# Nanobody variants against a Bacteroidota ribonuclease P protein

A glutamate on a helix of the ribonuclease P protein component from Bacteroidota sits among tyrosine, tryptophan and basic side chains of the starting nanobody. Around it, the target offers a largely helical surface that mixes aliphatic, polar and charged groups.

Target sequence: MMVRHTFGKAERLKSRKSIDALFKEGQRFNMGSIRVLYRPVAQSGIRVGVGVSARQFKLAVERNRVKRLLRESYRLQKQILAPVVEHCKGLDVFFIYTAPAMPVYSALAPQMEKILTKLNTILAKESN

Starting nanobody: DVQLVESGGGLVQAGGSLRLSCAASGFTGGVIIMYWGRQAPGKGREWVSGINSEDGPNAYASSVKGRFTISRDNAKNTLYLQMNNLKPEDTALYYCARIVRVGIPTLKYWGQGTQVTVSS

Modelled complex:
Amino acid sequence: MMVRHTFGKAERLKSRKSIDALFKEGQRFNMGSIRVLYRPVAQSGIRVGVGVSARQFKLAVERNRVKRLLRESYRLQKQILAPVVEHCKGLDVFFIYTAPAMPVYSALAPQMEKILTKLNTILAKESN
Amino acid sequence: DVQLVESGGGLVQAGGSLRLSCAASGFTGGVIIMYWGRQAPGKGREWVSGINSEDGPNAYASSVKGRFTISRDNAKNTLYLQMNNLKPEDTALYYCARIVRVGIPTLKYWGQGTQVTVSS
Repeated sequence: MMVRHTFGKAERLKSRKSIDALFKEGQRFNMGSIRVLYRPVAQSGIRVGVGVSARQFKLAVERNRVKRLLRESYRLQKQILAPVVEHCKGLDVFFIYTAPAMPVYSALAPQMEKILTKLNTILAKESN
Repeated sequence: DVQLVESGGGLVQAGGSLRLSCAASGFTGGVIIMYWGRQAPGKGREWVSGINSEDGPNAYASSVKGRFTISRDNAKNTLYLQMNNLKPEDTALYYCARIVRVGIPTLKYWGQGTQVTVSS
């Protein structure tokens, strides 16, 4: 069985309208240094956005590095959300790094694993 | 060579029971999630029940809660689904799946499935 670790254009949450709806209407929780917003949607598939506070990271190169690490930690572990795809028609998710220190992947990846596992549990209970 | 093999499906009358088994072999990584899914003819895949390795109680889709029970036997490396009070809507190909940690990437494996047909 070959596992796909792509993060293509259709999997990215880009629309201002969709992002605004997620921040206004979505559910949220914190896990370690990551704040999570999520919202079941009618569109099929999982769309993911990432963010970081400009207050915490003044330089664009720093913010881009944090975003890249967040995306990679999701991309390599996205199969954890496979059960959610089987519950819902679609899901919009946004991950925000909230700590002041530049993250390293080895610290970020376990947090993302727990986040994705928690999302699976929450949405299994709610999708009924 | 990693393998998940489902068994225990068959034809049963509404109100009846079946017990599905999923024998796992060849896995070396840490298990994050084990779950049962199903796919009815002409429909998408539907998650049925799961066990998270680090979380509390087992989870169930509302359509099966109270009727189905997921369990595991670690010594036999086998996942079970006890299905009671079966309904025609439960007719589907049932498959088990594992989400595992093997080094850096998280991988998903699933079996070929076992057919469950519930007659009215």

This glutamate is the target's Glu86, with each chain numbered sequentially rather than by an antibody convention. All structures and outcomes here come from comparing computed predictions, and none is measured. Each round mutates the current lead, the best nanobody up to that point.

## 1. Arg101His

The predicted effect of Arg101His on binding is unfavorable. In the nanobody's CDR3 loop, Arg101 forms a salt bridge with target Glu113, whereas the histidine variant cannot be placed on the target with confidence. Histidine is shorter and mostly uncharged, so it probably cannot sustain that pairing. The starting design remains the lead.

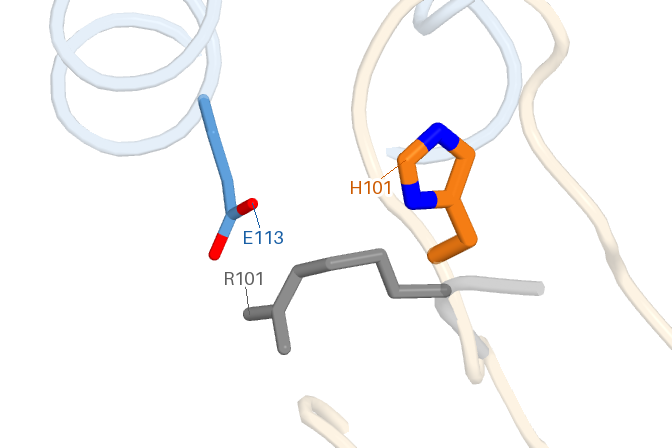
Arg101His is overlaid on the earlier pose beside target Glu113, with the old side chain gray, the new one orange and the target blue. Here and below, any dashes link polar atoms that lie close in one sampled model; the text counts only contacts that most of the models share.

## 2. Thr106Val and Leu107Pro

Against the current lead, the variant carrying Thr106Val and Leu107Pro ranks lower for predicted binding. Thr106 in CDR3 makes backbone hydrogen bonds to target His5 and Leu76 and rests against Gln77 and Ile80, while its neighbour Leu107 only grazes target His5 and Gln79. The variant has no reliable pose, and this round alone cannot separate the mutations. The pair is set aside.

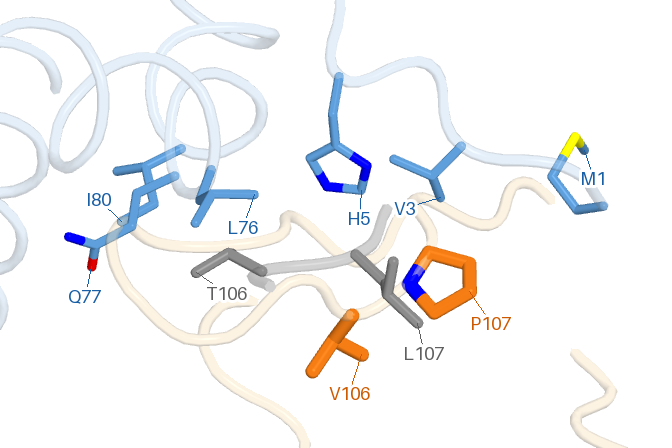
Thr106Val and Leu107Pro are superposed on the earlier pose near target His5, Leu76, Gln77 and Ile80.

## 3. Thr106Val

When Thr106Val is tried alone, modelled binding rises. Valine keeps the backbone hydrogen bonds to target His5 and Leu76 and the packing against Gln77 and Ile80, so no new contact explains the gain. Exchanging a hydroxyl for a methyl preserves the branched shape and plausibly suits the nonpolar Ile80 better. The result also implicates proline in the previous round's loss. Val106 is carried forward.

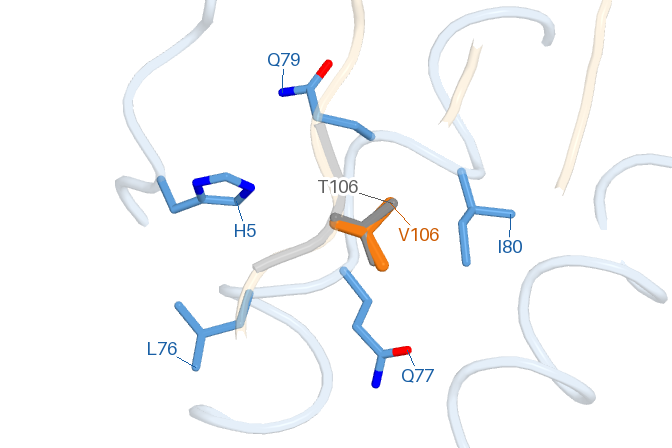
Thr106Val is shown among target His5, Leu76, Gln77, Gln79 and Ile80.

## 4. Ile33Tyr

With Ile33Tyr, predicted affinity stays about where it was. In the current lead, this CDR1 isoleucine lies against target Ile80 and Asn120, and tyrosine meets Pro83 instead. One patch of packing appears to be traded for another of similar value, and the lead retains isoleucine.

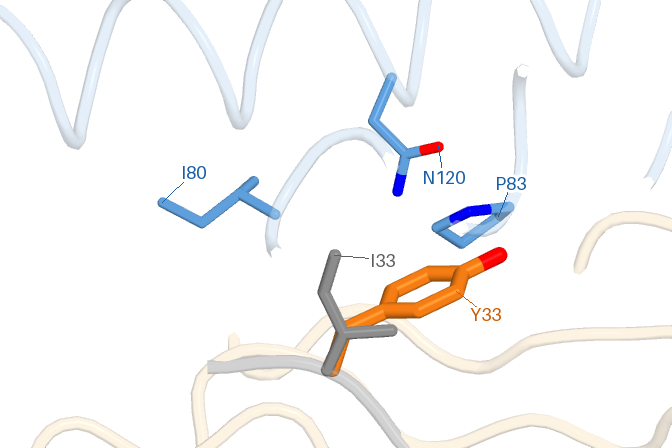
Ile33Tyr appears with target Ile80, Pro83 and Asn120.

## 5. Val106Leu and Leu107Asn

The likely effect of Val106Leu with Leu107Asn is weaker computed binding. Leu106 preserves the contacts with target Leu76, Gln77 and Ile80 but loses the backbone hydrogen bond to His5. The lead's Leu107 lies against target Met2, whereas asparagine only brushes Val3.

Elsewhere, nanobody Tyr35 loses its packing and Trp47 its backbone hydrogen bond with target Glu86, and nanobody Trp110 parts from target Val3. These losses suggest that altering CDR3 shifts how the whole domain sits, although neither mutation is isolated. Neither is kept.

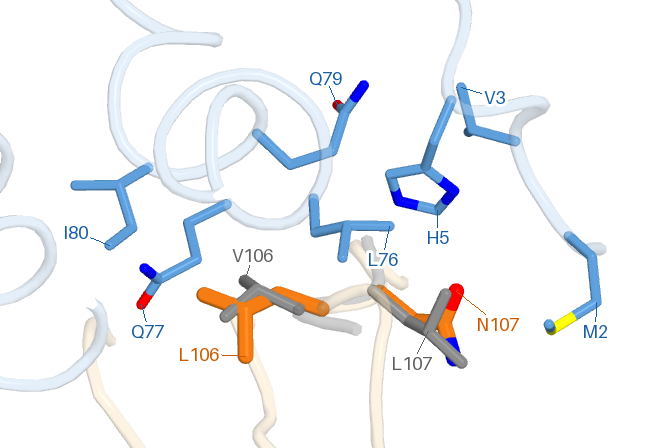
Val106Leu and Leu107Asn are drawn near target Met2, Val3, His5, Leu76, Gln77 and Ile80.

## 6. Ile104Phe and Val106Asn

Together, Ile104Phe and Val106Asn have a strongly unfavorable predicted effect. The lead's Ile104, also in CDR3, touches target Leu76, the residue to which the Val106 backbone bonds. No dependable arrangement emerges for the variant. A bulky ring at 104, a polar amide at 106 or both could disturb this aliphatic packing, and the lead is unchanged.

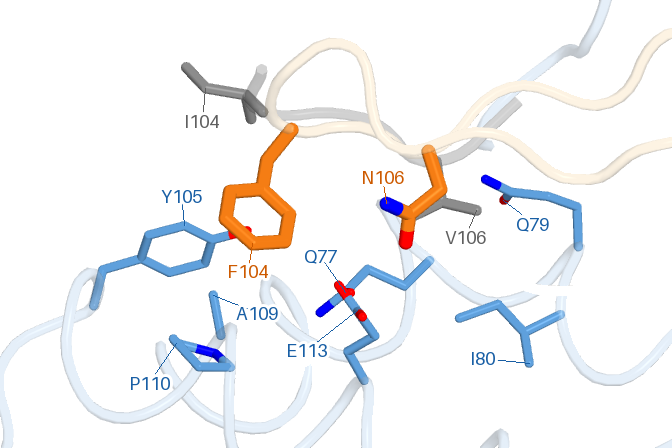
Ile104Phe and Val106Asn are shown with target Gln77, Gln79, Ile80, Tyr105 and Glu113.

## 7. Val106Tyr

Compared with the current lead, Val106Tyr ranks far lower for predicted binding. Valine fits against target Gln77 and Ile80, but with tyrosine the nanobody's position becomes uncertain. Because backbone hydrogen bonds hold this residue close to the target, there is probably too little room for an aromatic ring. Valine stays.

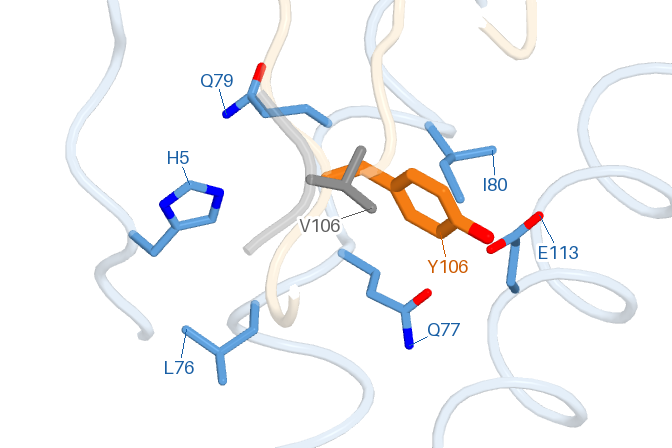
Val106Tyr is laid onto the earlier pose among target His5, Leu76, Gln77 and Ile80.

## 8. Tyr35Thr and Pro105Ser

On introducing Tyr35Thr and Pro105Ser, modelled binding drops sharply. Tyr35 in CDR1 lies against target Pro83 and Glu86 and hydrogen-bonds to the glutamate, while Pro105 in CDR3 contacts target His5 and Leu76. The variant yields no trustworthy complex and is dropped. Threonine lacks tyrosine's reach and serine lacks proline's rigidity, so either could contribute.

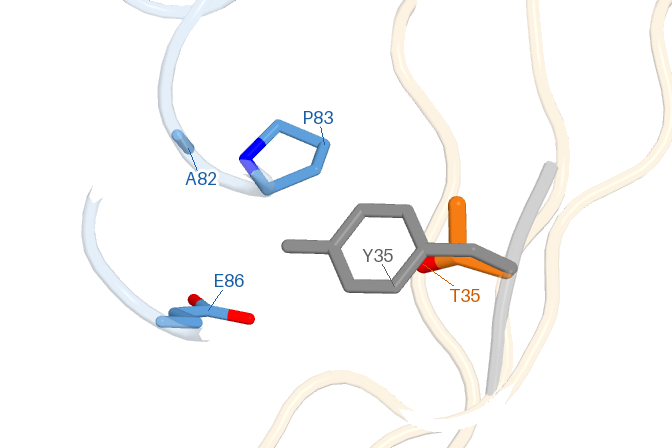
Tyr35Thr is overlaid on the earlier pose beside target Ala82, Pro83 and Glu86.

## 9. Tyr35Leu

With Tyr35Leu, predicted affinity falls steeply. Tyrosine's contacts with target Pro83 and Glu86 give way to an uncertain pose, and here position 35 alone is responsible. Leucine is hydrophobic but offers neither a flat ring to the proline nor a hydroxyl to the glutamate, which suggests that nonpolar bulk is insufficient. The lead keeps Tyr35.

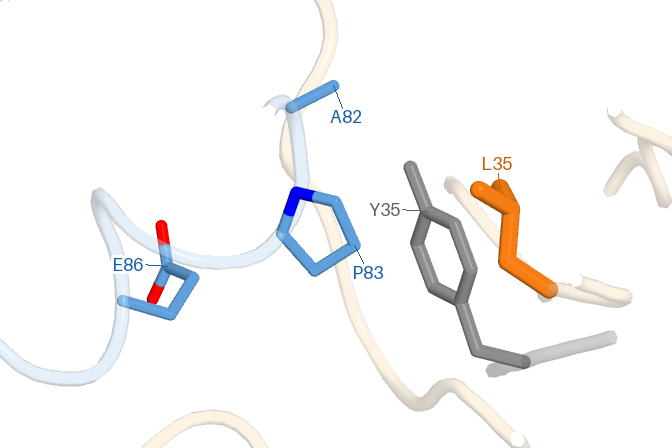
Tyr35Leu is shown with target Ala82, Pro83 and Glu86.

## 10. Ile99Ser

Ile99Ser is expected to make binding much weaker. Ile99, at the start of CDR3, rests on target Gln79 and Ile80, and the serine variant cannot be positioned reliably. A small polar side chain probably leaves a gap where isoleucine covers the helix. The mutation is not adopted.

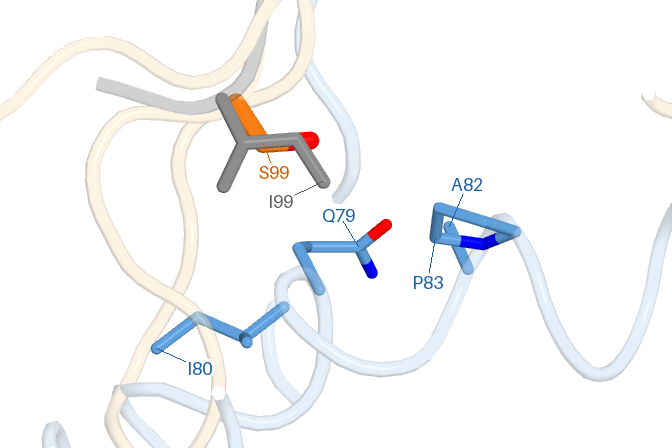
Ile99Ser is superposed on the earlier pose near target Gln79, Ile80, Ala82 and Pro83.

## 11. Ile33Glu and Asn52Gly

The computed effect of Ile33Glu with Asn52Gly is strongly unfavorable. The lead's Ile33 contacts target Ile80 and Asn120, and Asn52 in CDR2 hydrogen-bonds to target Thr121. The variant's placement is too doubtful to assign contacts. Burying a carboxylate may be costly, and glycine removes an amide while adding flexibility, but their shares are unknown. Both are discarded.

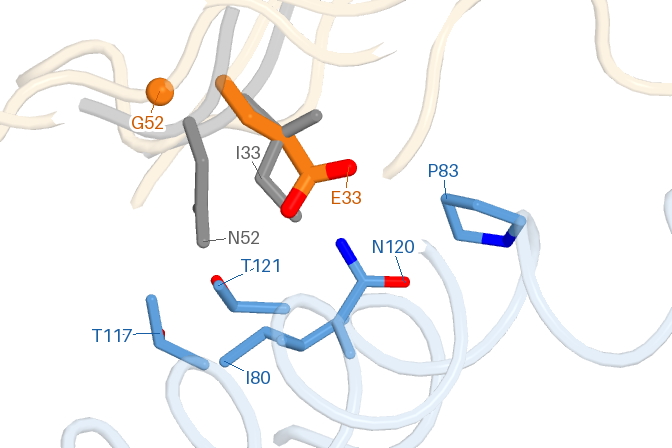
Ile33Glu and Asn52Gly are laid onto the earlier pose by target Ile80, Asn120 and Thr121.

## 12. Asn52Gln and Val106His

Set against the current lead, the variant with Asn52Gln and Val106His ranks far lower for predicted binding. It has no convincing pose. The longer glutamine may misplace the amide that bonds to target Thr121, and histidine may crowd target Gln77 and Ile80, as inferred for tyrosine. The pairing leaves the cause open, and the lead stands.

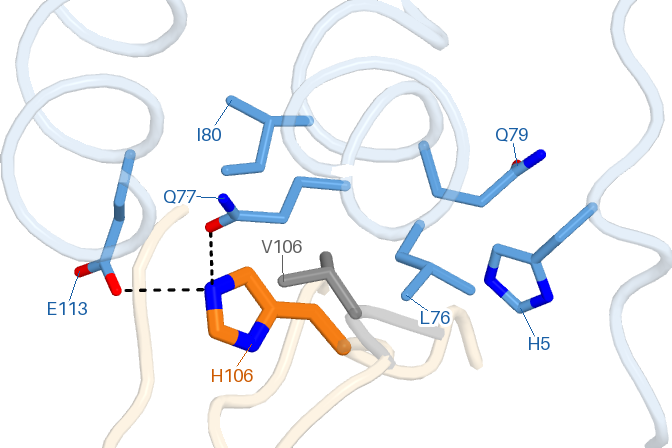
Val106His appears among target His5, Leu76, Gln77 and Ile80.

## 13. Gly30Arg

When Gly30Arg is tried, modelled binding rises markedly. Glycine at this CDR1 position has no consistent contact, whereas arginine forms a salt bridge with target Glu113. Nanobody Arg101 also gains a hydrogen bond to target Gln77, while nanobody Ile104 loses its packing with target Leu76. The new charge pair, made possible by arginine's long reach, is the likeliest source of the gain. Arg30 joins Val106 in the lead.

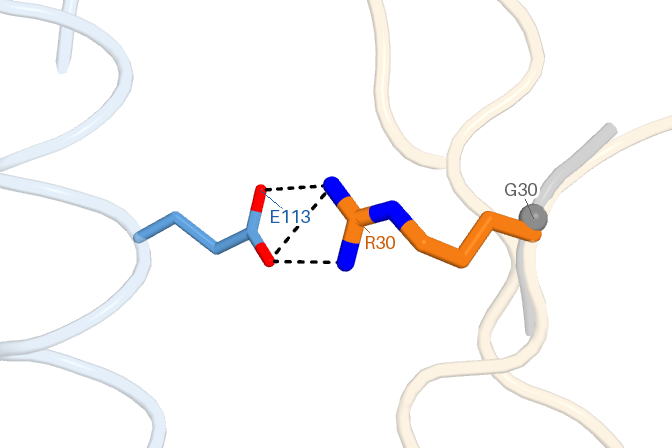
Gly30Arg is shown beside target Glu113.

## 14. Pro57Asp and Asn58Asp

With Pro57Asp and Asn58Asp, predicted affinity rises. In CDR2, Pro57 leans on target Lys125, and its replacement forms a salt bridge with that lysine. Asn58 has no persistent contact, and Asp58 only skims the same residue. The hydrogen bond from nanobody Asn52 to target Thr121 is lost, so it appears dispensable here. Charge complementarity plausibly explains the gain, though neither aspartate is tested alone. Both are carried forward.

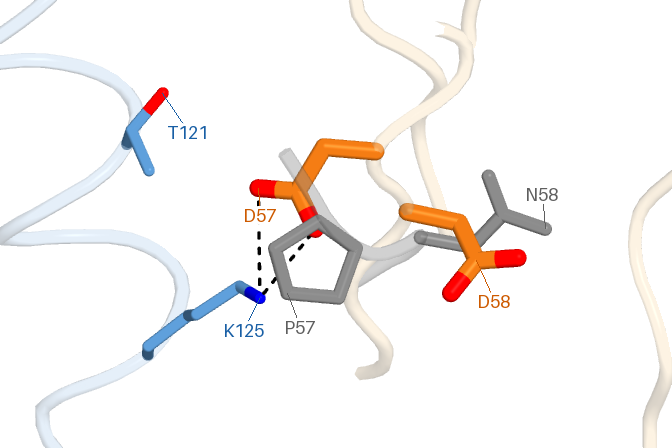
Pro57Asp and Asn58Asp are drawn with target Thr121 and Lys125.

## 15. Ile33Tyr and Lys108Leu

The expected effect of Ile33Tyr with Lys108Leu is much weaker binding. Tyr33 keeps isoleucine's contact with target Asn120 and adds Pro83. Lys108 in CDR3 lies along target Gln79 and forms a salt bridge with Glu86, whereas leucine merely grazes target Met1, Gln79 and Ala82.

Nanobody Ile32, Arg45 and Ser62 gain packing with target Thr117, Glu86 and Asn128 respectively, while nanobody Ala59 and Ile99 lose it with target Ala124 and Gln79. Since Ile33Tyr is about neutral on an earlier lead, losing the lysine is the more probable cause. The lead is unchanged.

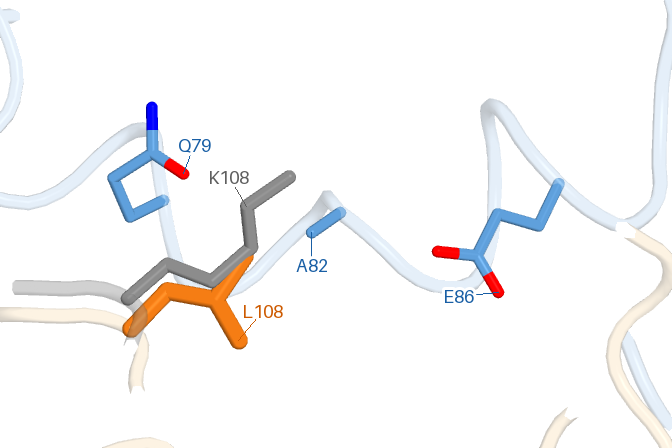
Lys108Leu is shown near target Gln79, Ala82 and Glu86.

## The resulting design and the target's preferences

The best design overall is that of round 14, which carries Gly30Arg, Pro57Asp, Asn58Asp and Thr106Val. It ranks far above the start for predicted binding, and its interface is modelled with confidence.

Final nanobody: DVQLVESGGGLVQAGGSLRLSCAASGFTGRVIIMYWGRQAPGKGREWVSGINSEDGDDAYASSVKGRFTISRDNAKNTLYLQMNNLKPEDTALYYCARIVRVGIPVLKYWGQGTQVTVSS

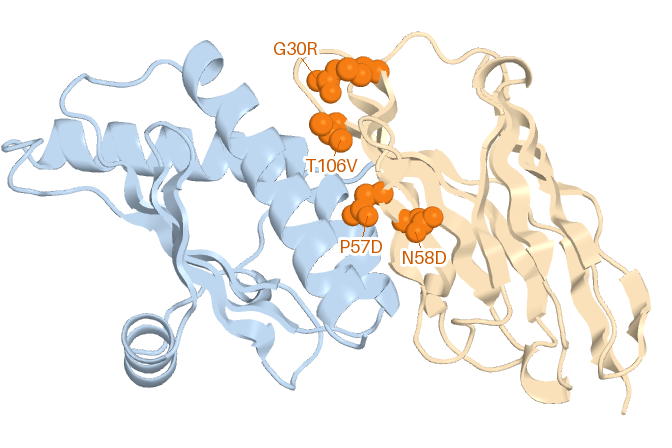
The whole final complex shows the target in pale blue and the nanobody in pale orange, with side chains that differ from the start as orange spheres.

The predictions favor a binder that covers the helix around target Ile80 with aliphatic side chains: isoleucine at 99 and a compact valine at 106, whose backbone bonds to target Leu76. Binder position 33 accepts isoleucine or, in the one isolated test, tyrosine. Target Pro83 and Glu86 are best met by tyrosine at 35, and lysine at 108 probably matters to the glutamate too. Framework Trp47 and Tyr95 also engage it, although neither is varied.

Around this core, the predictions favor complementary charges, with arginines at 30 and 101 facing target Glu113 and aspartates at 57 and 58 near target Lys125. They disfavor a large ring at 106, a small polar residue at 99, leucine at 35, histidine at 101 and, by inference, proline at 107.